A tryptophan on one β-strand marks the site examined here on SycN, a type III secretion chaperone from Pseudomonas. The site also takes in neighboring strands, a helical stretch and adjoining loops. All structures are modeled, so every effect on binding is a prediction rather than a measurement.

Target sequence: MRWVDEALVQFCQSQGVSVSAPVADLIQLEFQAWTLHLERHARSLTLWVALELPWHMHYQALNRALALTYSRTGPGLPLRCGWVRDNGLLLFITLGERRVTVPVLEEARRTLSRAREAVLAP

Starting nanobody (VHH) sequence: QVQLQESGGGLVQAGGSLRLSCKASGITLESYLQTWYRQAPGKERELVALILDDGTTRTVDSVKGRFTISRDNVQNTVYLEMNNLKPEDTAVYYCNAQVMPPFRDYWGQGTQVTVSS

Modelled complex:
Amino acid sequence: MRWVDEALVQFCQSQGVSVSAPVADLIQLEFQAWTLHLERHARSLTLWVALELPWHMHYQALNRALALTYSRTGPGLPLRCGWVRDNGLLLFITLGERRVTVPVLEEARRTLSRAREAVLAP
Amino acid sequence: QVQLQESGGGLVQAGGSLRLSCKASGITLESYLQTWYRQAPGKERELVALILDDGTTRTVDSVKGRFTISRDNVQNTVYLEMNNLKPEDTAVYYCNAQVMPPFRDYWGQGTQVTVSS
């Protein structure tokens, strides 16, 4: 996926981060309050964020995340939520390789940022 | 290939009970999150209940005390036991299972529950 590499390099540069080719299968971009993960699989790219929560907040946050991912939000990127071993709540967007462009990556970042804020709101 | 098949829906009088099943093939449910959702005509899908990999369960307030989610790991099946059914419970019920990684979720085709007054 060479053109996926080019989009990833350009996207990271737009966020102030230099990466070199060949691009690693996992990229982590640290923002003030959260880390965006970009994880490559054979024909897809997943952007995801892990939500670190006190245990007593997991049920409410999981309910909000599950509800949010089936409401109509934004331009229709496929926002999902997930639960991984050890009670990890995460939000993710998986893109087929043909959709991996800088504008789509930026929209995915914005979508994940807004969704994270919505799930974590008081 | 992953398949989820719901069954157990049907027509029931208010106050009655139904047990929904979601049998999985192609994945092992015990390792993942499963959920039941429902969708009434003209409404968005809404969460009903969830079961975590460690067996912890939760139900939404509107069905608390009436619905119970469970999983049989030997049969690779998730259940929704629905008691004291009300007409507002009328909906298509869907099960969902996730696989992490590679960050996927799967839906069944749904099973209709109709509660008559």
């Amino acid at each position: 996926m060479r053109w996926v590499d080019e989009a990833l390099v350009q996207f990271c540069q737009s966020q102030g981060v230099s990466v070199s080719a060949p691009v690693a299968d996992l990229i982590q971009l640290e923002f003030q309050a959260w880390t965006l993960h970009l994880e490559r699989h054979a024909r897809s790219l997943t952007l995801w964020v892990a939500l670190e929560l006190p245990w007593h907040m997991h049920y409410q946050a999981l309910n909000r995340a599950l509800a949010l991912t089936y409401s109509r939000t934004g331009p229709g990127l496929p926002l999902r939520c997930g639960w991984v071993r050890d009670n990890g709540l995460l939000l993710f967007i998986t893109l087929g390789e043909r959709r991996v462009t800088v504008p789509v990556l930026e929209e995915a970042r914005r979508t994940l940022s807004r969704a994270r804020e919505a799930v974590l709101a008081p | 290939q992953v398949q989820l098949q719901e069954s157990g829906g049907g027509l029931v009088q208010a106050g009655g009970s139904l047990r929904l099943s979601c049998k999985a093939s192609g994945i092992t449910l015990e390792s993942y999150l499963q959920t039941w959702y429902r969708q009434a005509p003209g409404k968005e899908r809404e969460l009903v209940a969830l079961i975590l990999d460690d067996g912890t369960t939760r139900t939404v307030d509107s069905v608390k005390g009436r619905f119970t989610i469970s999983r049989d790991n030997v049969q690779n099946t998730v259940y929704l036991e629905m008691n004291n059914l009300k007409p507002e419970d009328t909906a298509v019920y869907y099960c969902n299972a996730q696989v992490m990684p590679p960050f996927r979720d799967y839906w069944g085709q749904g099973t209709q529950v109709t509660v008559s007054s």

Numbering is sequential along each chain, without an antibody numbering scheme. All mutations are in the binder. Each variant is compared with the parent sequence, the best design up to that point, and its mutations are kept only where stated.

## Leu33Arg/Asp53His

Leu33 in CDR1 packs against target Trp83, while Asp53 in CDR2 only grazes target Trp83 and Arg85. Benchmarked against the parent sequence, this variant ranks far lower for predicted binding. No reliable complex emerges. A charge in place of the leucine may suit the indole poorly, although the two mutations are not separated.

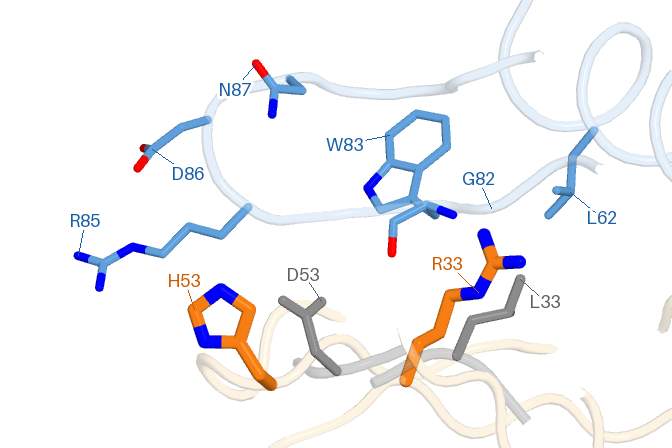
Leu33Arg/Asp53His near target Leu62, Trp83 and Arg85, with old side chains in gray, new ones in orange and target residues in blue. Dashes in these pictures mark polar contacts in a single prediction; the description keeps to bonds found in a majority of the models.

## Asp105Tyr

Asp105 in CDR3 forms a salt bridge with target Arg80 and a hydrogen bond with target Tyr70. Against the parent sequence, Asp105Tyr loses heavily on predicted affinity. Its placement is uncertain, but a bulky, neutral ring cannot reproduce the charge pair, which is the likely cost.

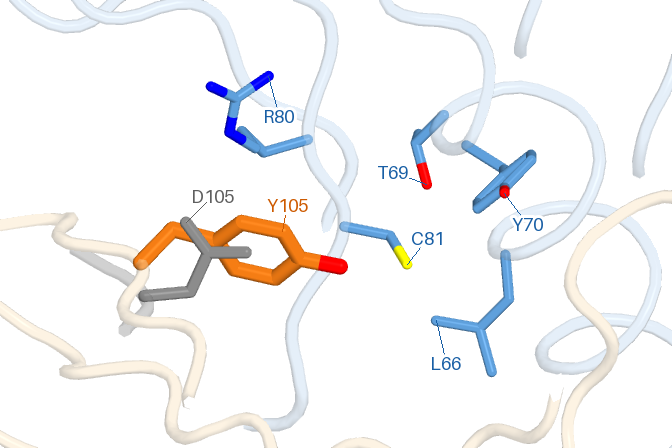
Asp105Tyr with target Tyr70 and Arg80.

## Arg58Tyr

Arg58 in CDR2 lies against Tyr59 in the target's helical region. Once Arg58Tyr is made, the binder is expected to grip more loosely than the parent sequence does. The model settles on no dependable arrangement, so contacts do not explain the loss.

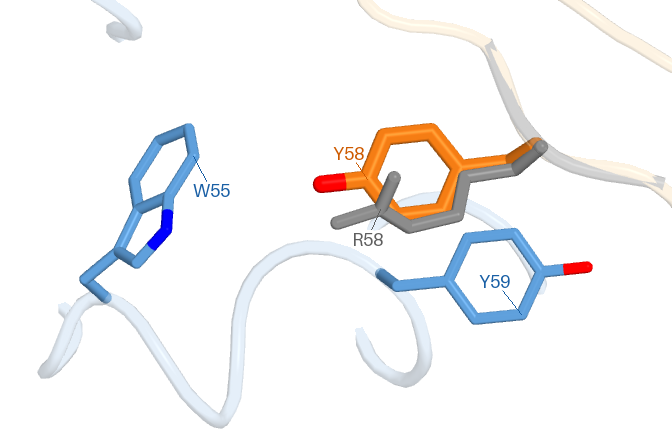
Arg58Tyr near target Trp55 and Tyr59, with the variant laid onto the earlier design's pose.

## Phe103His

Phe103 in CDR3 rests on a strand surface formed by target Glu39, Thr46, Trp48, Leu90 and Phe92. In short, the prediction for Phe103His is worse binding. Although the complex is poorly defined, the more polar imidazole plausibly makes an inferior partner for this largely nonpolar patch.

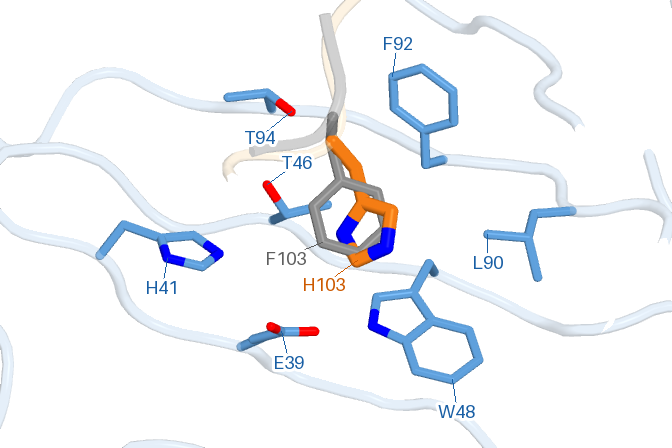
Phe103His with target Thr46, Trp48, Leu90 and Phe92.

## Thr35Gly/Phe103Ser

Thr35 in CDR1 contacts target Leu66, and Phe103 covers the patch around target Trp48 and Phe92. Relative to the parent sequence, the variant ranks much lower for modeled binding and cannot be positioned reliably. Both mutations strip away nonpolar surface, so either may contribute.

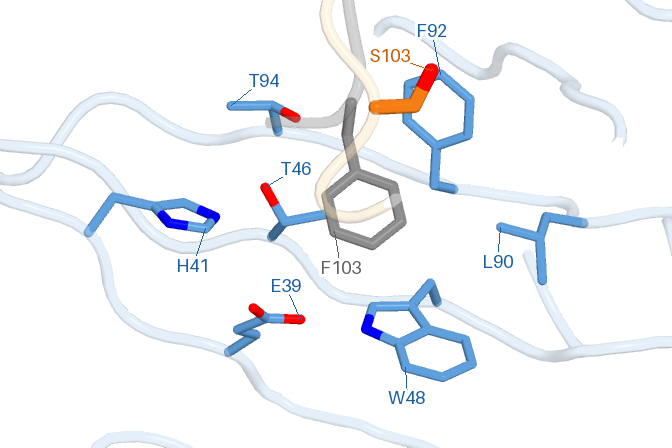
Phe103Ser with target Trp48, Leu90 and Phe92.

## Gln98Arg/Asp105Tyr

Gln98 in CDR3 hydrogen-bonds to the backbone of target Cys81 and Trp83, and Asp105 engages target Arg80 and Tyr70. The variant loses to the parent sequence by a wide margin on computed affinity, with no trustworthy binding mode. Asp105Tyr alone carries a large predicted penalty, so the effect of Arg98 remains unknown.

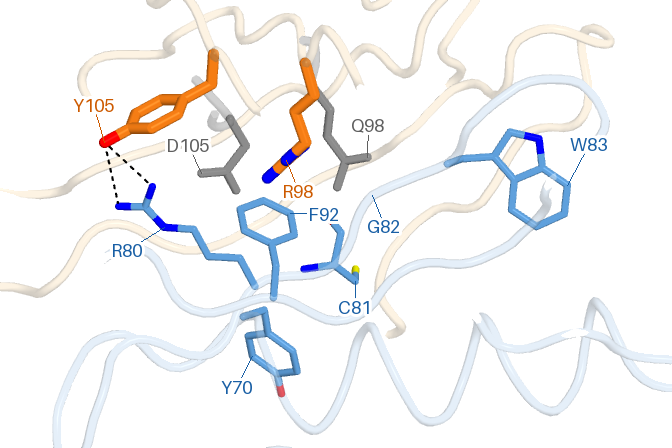
Gln98Arg/Asp105Tyr with target Tyr70, Arg80, Cys81 and Trp83.

## Phe103Pro

The Phe103 ring spans target Glu39, Thr46, Trp48, Leu90 and Phe92. With Phe103Pro, the binder is predicted to hold the target more tightly than the parent sequence does, and the mutation is kept.

Pro103 retains all these partners except Glu39 and adds a backbone hydrogen bond to target Thr46. The binder's Pro102 now meets target Glu39, Gln98 meets target Gly82, and Met100 shifts from target Phe92 to Leu90, while framework Trp107 leaves target Tyr70. Proline probably stiffens the loop while preserving nonpolar contact, which histidine and serine cannot offer.

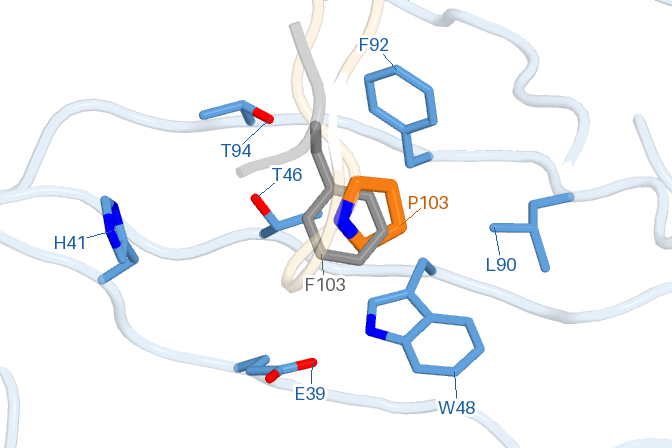
Phe103Pro with target Thr46, Trp48, Leu90 and Phe92.

## Tyr32Leu/Pro103Arg/Asp105His

Tyr32 in CDR1 brushes target Trp83, Pro103 sits on the patch around target Trp48, and Asp105 pairs with target Arg80 while touching target Phe92. The likely result is much worse binding. No credible complex is obtained. Losing the salt bridge and placing a charge on the nonpolar patch are both plausible causes.

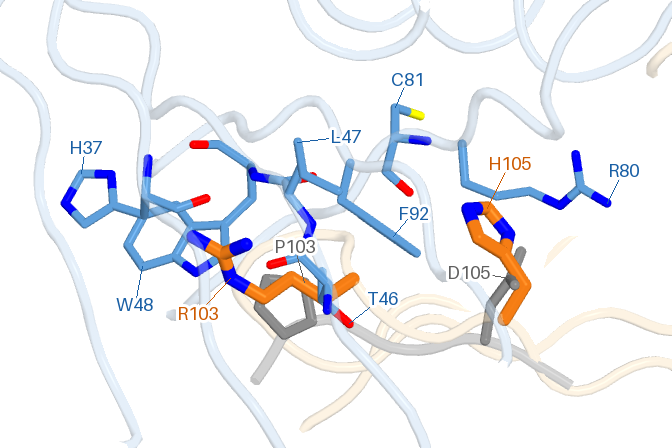
Pro103Arg/Asp105His near target Trp48, Arg80 and Phe92, with the variant laid onto the earlier design's pose.

## Leu33Met/Arg58His/Pro102Phe

Leu33 contacts target Trp83, Arg58 contacts target Tyr59, and Pro102 in CDR3 lies across target Glu39, His41 and Thr46. Benchmarked against the parent sequence, the variant falls far behind in predicted binding.

Met33 keeps target Trp83 and also reaches Leu62. His58, however, gives up target Tyr59 and only skims Asn63, and Phe102 loses target Thr46. These losses may outweigh the methionine's added reach, but no mutation is isolated.

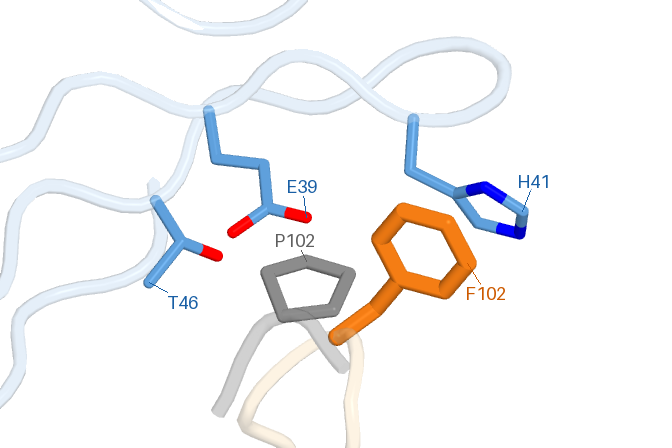
Pro102Phe with target Glu39, His41 and Thr46.

## Met100Asn/Pro103Arg

Met100 in CDR3 packs against target Gly82, Val84 and Leu90, next to the surface covered by Pro103. Against the parent sequence, this variant loses heavily on modeled affinity. Its position on the target is unresolved. Both new side chains are polar and presumably ill suited to the hydrophobic face.

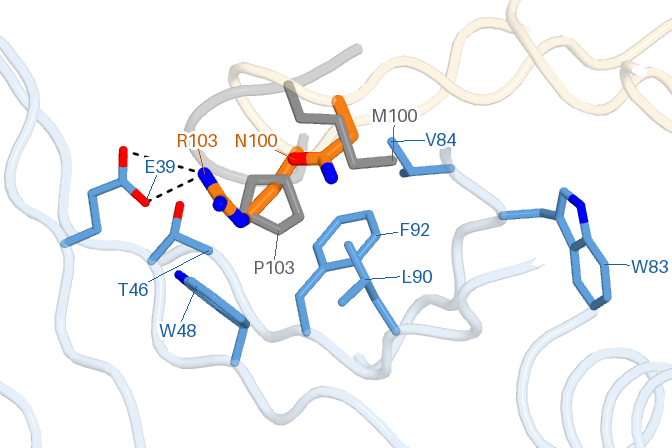
Met100Asn/Pro103Arg with target Trp48, Val84, Leu90 and Phe92.

## Gln98Leu

Gln98 touches target Gly82 and hydrogen-bonds to the backbone on either side of it. Once Gln98Leu is made, the binder is expected to grip more tightly than the parent sequence does, so Leu98 is carried forward.

Leu98 packs on target Gly82, Trp83 and Phe92. The binder's Leu33 gains a backbone-to-backbone hydrogen bond with target Trp83, while Leu50 loosens from target Leu66. Glycine leaves room above the strand, and filling it with a hydrocarbon side chain apparently outweighs the glutamine's hydrogen bonds.

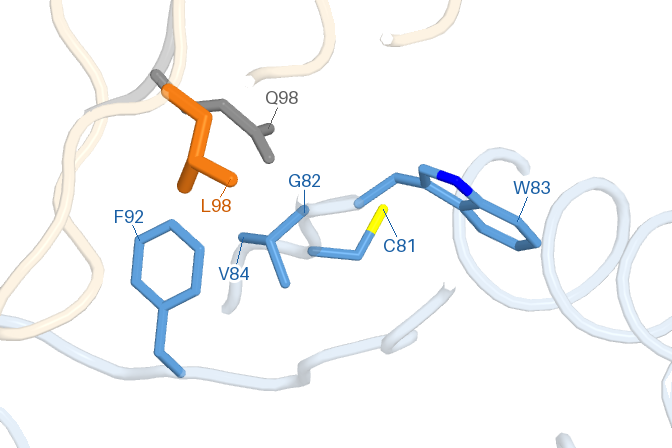
Gln98Leu with target Gly82, Trp83 and Phe92.

## Met100Phe

Met100 now contacts target Val84 and Leu90. In brief, Met100Phe probably leaves binding about unchanged, and it is not adopted here. The ring keeps both partners and extends to target Trp48 and Asn87. The position seems to accept either large hydrophobic residue, and broader contact alone brings no predicted gain.

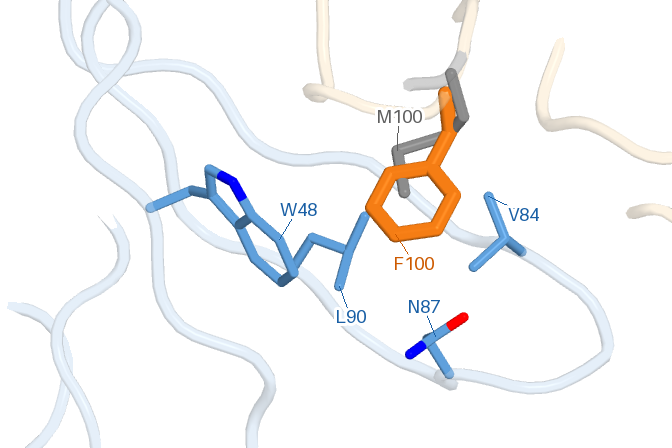
Met100Phe with target Trp48, Val84, Asn87 and Leu90.

## Leu50Tyr/Met100Phe

Leu50 in CDR2 makes only marginal contact with target Leu62 and Leu66, and Met100 lies on target Val84 and Leu90. Compared with the parent sequence, the variant ranks higher for predicted binding, and both mutations are kept.

Tyr50 packs against both helical leucines and hydrogen-bonds to target Asn63, while the binder's Leu52 gains target Leu62. Phe100 repeats its earlier contacts. Because Met100Phe alone is neutral in the models, the gain probably comes from the tyrosine, whose ring spans the gap and carries a hydroxyl to the asparagine.

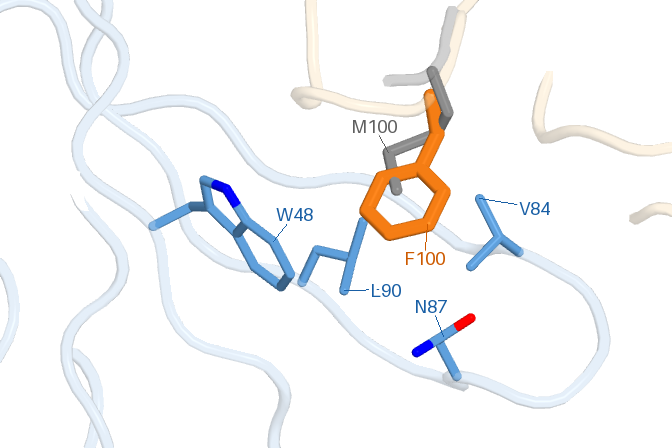
Met100Phe, in the double variant, with target Trp48, Val84, Asn87 and Leu90.

## Ser31Glu/Tyr32Leu/Phe100Asp

In CDR1, Ser31 skirts target Trp83, Val84 and Arg85, and Tyr32 contacts target Val84. Phe100 covers target Trp48, Val84, Asn87 and Leu90. The variant loses badly to the parent sequence on computed affinity.

Glu31 forms a salt bridge with target Arg85, and Pro103 regains its backbone bond to target Thr46. However, Leu32 has no stable partner, Asp100 retains only target Val84, and Leu33 loses its backbone bond to target Trp83. A carboxylate on the hydrophobic patch is a likely liability, though it is not tested alone.

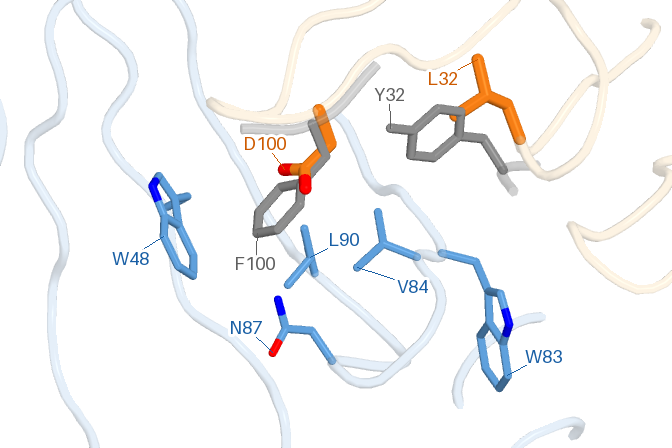
Tyr32Leu/Phe100Asp with target Trp48, Val84 and Leu90.

## Arg58Pro/Pro102Leu

Arg58 rests on target Tyr59 and Asn63, and Pro102 on target Glu39, His41 and Thr46. With both mutations, the binder is predicted to grip far more loosely than the parent sequence does.

Pro58 loses target Asn63 and Leu102 loses target Thr46. The binder's Tyr37, Thr59 and Phe100 gain interactions, but CDR1 gives up its contacts with target Gly82 and Val84 and its backbone bond to Trp83. Moving prolines into one segment and out of another may reseat the whole binder.

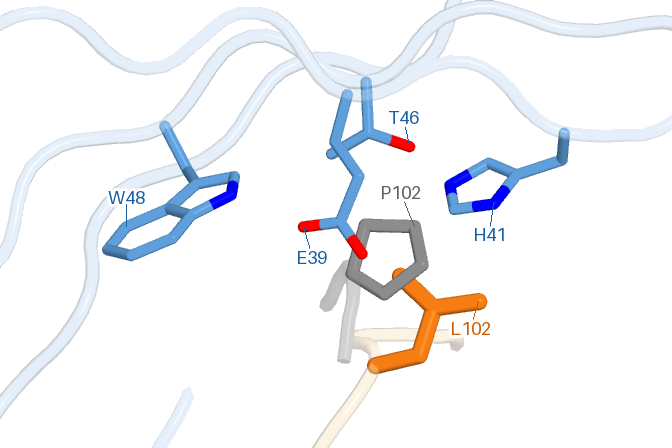
Pro102Leu with target Glu39, His41 and Thr46.

## Pro102Ser

Pro102 lies against target Glu39, His41 and Thr46, directly before Pro103 in the loop. The short version for Pro102Ser is a prediction of much worse binding.

Ser102 leaves these partners and merely grazes target Phe92. The binder's Tyr32 also loses target Val84, and both Asp53 and Leu98 lose their interactions with target Trp83. Such distant effects suggest that the proline sets the shape of CDR3.

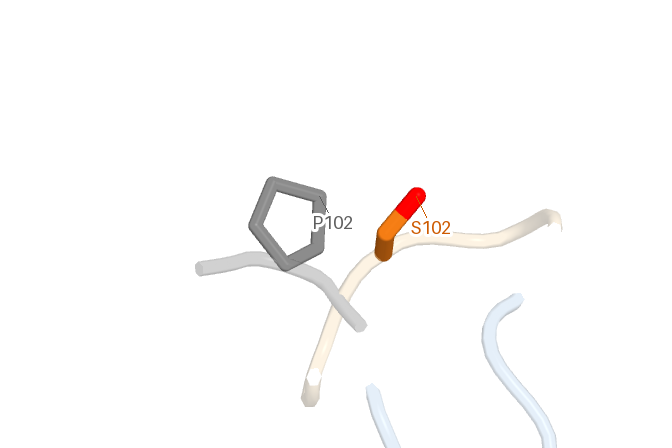
Pro102Ser with the old binder laid onto the new pose, where no target residue is close enough to be drawn.

## Glu30Gly/Leu33Met/Arg104Leu

Glu30 in CDR1 hardly contacts target Arg85. Leu33 packs on target Gly82 and Trp83, with a backbone bond to the latter, and Arg104 in CDR3 touches target His41. Benchmarked against the parent sequence, the variant ranks higher for modeled binding, and all three mutations are kept.

Gly30 has no stable partner. Met33 loses the backbone bond but bridges from target Gly82 and Trp83 to Leu62 and Leu66, and Leu104 contacts target His41 and Thr94. The binder's Asp53 moves its hydrogen bond from target Trp83 to the Arg85 backbone, and Tyr32 leaves target Val84. Wider nonpolar packing may explain the gain, but credit cannot be assigned, particularly as Met33 also appears in an earlier variant predicted to be far weaker.

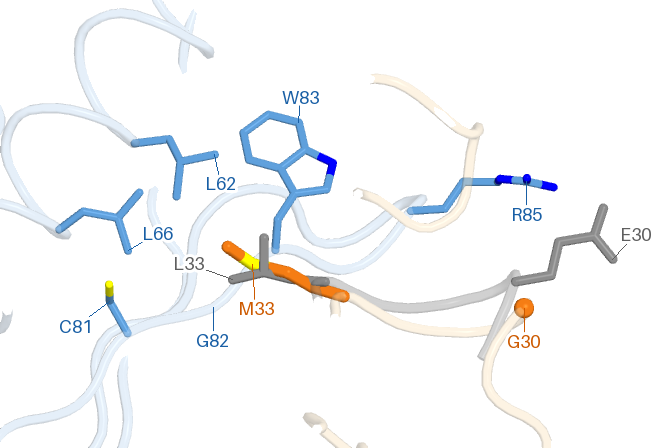
Glu30Gly/Leu33Met with target Leu62, Leu66, Trp83 and Arg85.

## Pro102His

Pro102 still contacts target Glu39, His41 and Thr46. Against the parent sequence, Pro102His loses heavily on predicted affinity.

His102 hydrogen-bonds to target Glu39 but loses the other partners, and the binder's Pro103 slips off target Thr46. Phenylalanine, leucine, serine and histidine at position 102 all lose the Thr46 contact, which points to a need for proline's compact ring and constrained backbone.

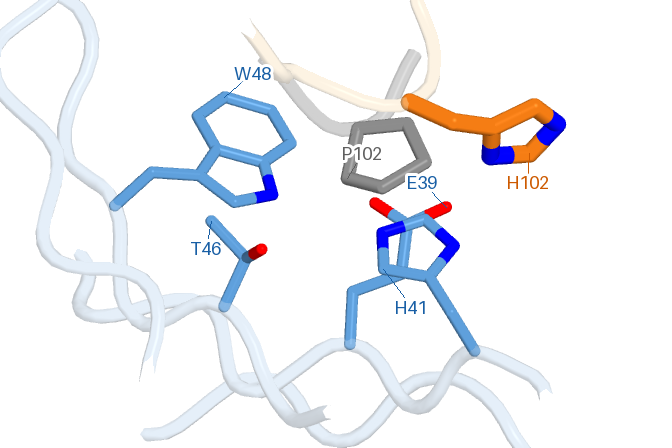
Pro102His with target Glu39, His41 and Thr46.

## Best design and preferences of the site

The best design carries Glu30Gly/Leu33Met/Leu50Tyr/Gln98Leu/Met100Phe/Phe103Pro/Arg104Leu. It is predicted to bind far better than the starting nanobody, and its interface is modeled with confidence.

Final sequence: QVQLQESGGGLVQAGGSLRLSCKASGITLGSYMQTWYRQAPGKERELVAYILDDGTTRTVDSVKGRFTISRDNVQNTVYLEMNNLKPEDTAVYYCNALVFPPPLDYWGQGTQVTVSS

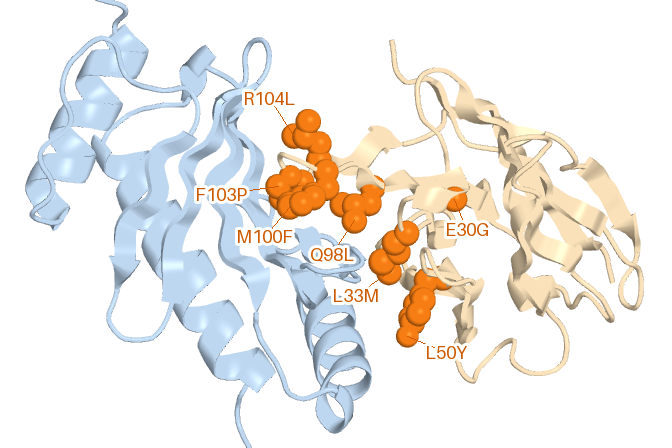
The final complex, with the target in pale blue, the binder in pale orange and side chains that differ from the start as orange spheres.

The predictions favor a largely nonpolar CDR3 laid across the target's strands. Binder position 98 prefers leucine over target Gly82, Trp83 and Phe92, and position 100 takes methionine or phenylalanine against target Val84 and Leu90. Prolines at 102 and 103 fit the surface from target Glu39 and His41 to Trp48 and Phe92. Asp105 supplies the charge partner for target Arg80.

On the helical side, the models favor tyrosine at binder position 50, covering target Leu62 and Leu66 and hydrogen-bonding to Asn63. They also favor retaining Arg58 nearby and a hydrophobic residue at 33 against target Trp83. Gly30, Met33 and Leu104 are supported only as a group.

The predictions argue against replacing Pro102 or Asp105, and against polar or charged side chains at 103. Such side chains also look unfavorable at 33 and 100, though that evidence comes only from combined mutations. A new hydrogen bond or salt bridge is not expected to compensate for disturbing the fit of CDR3.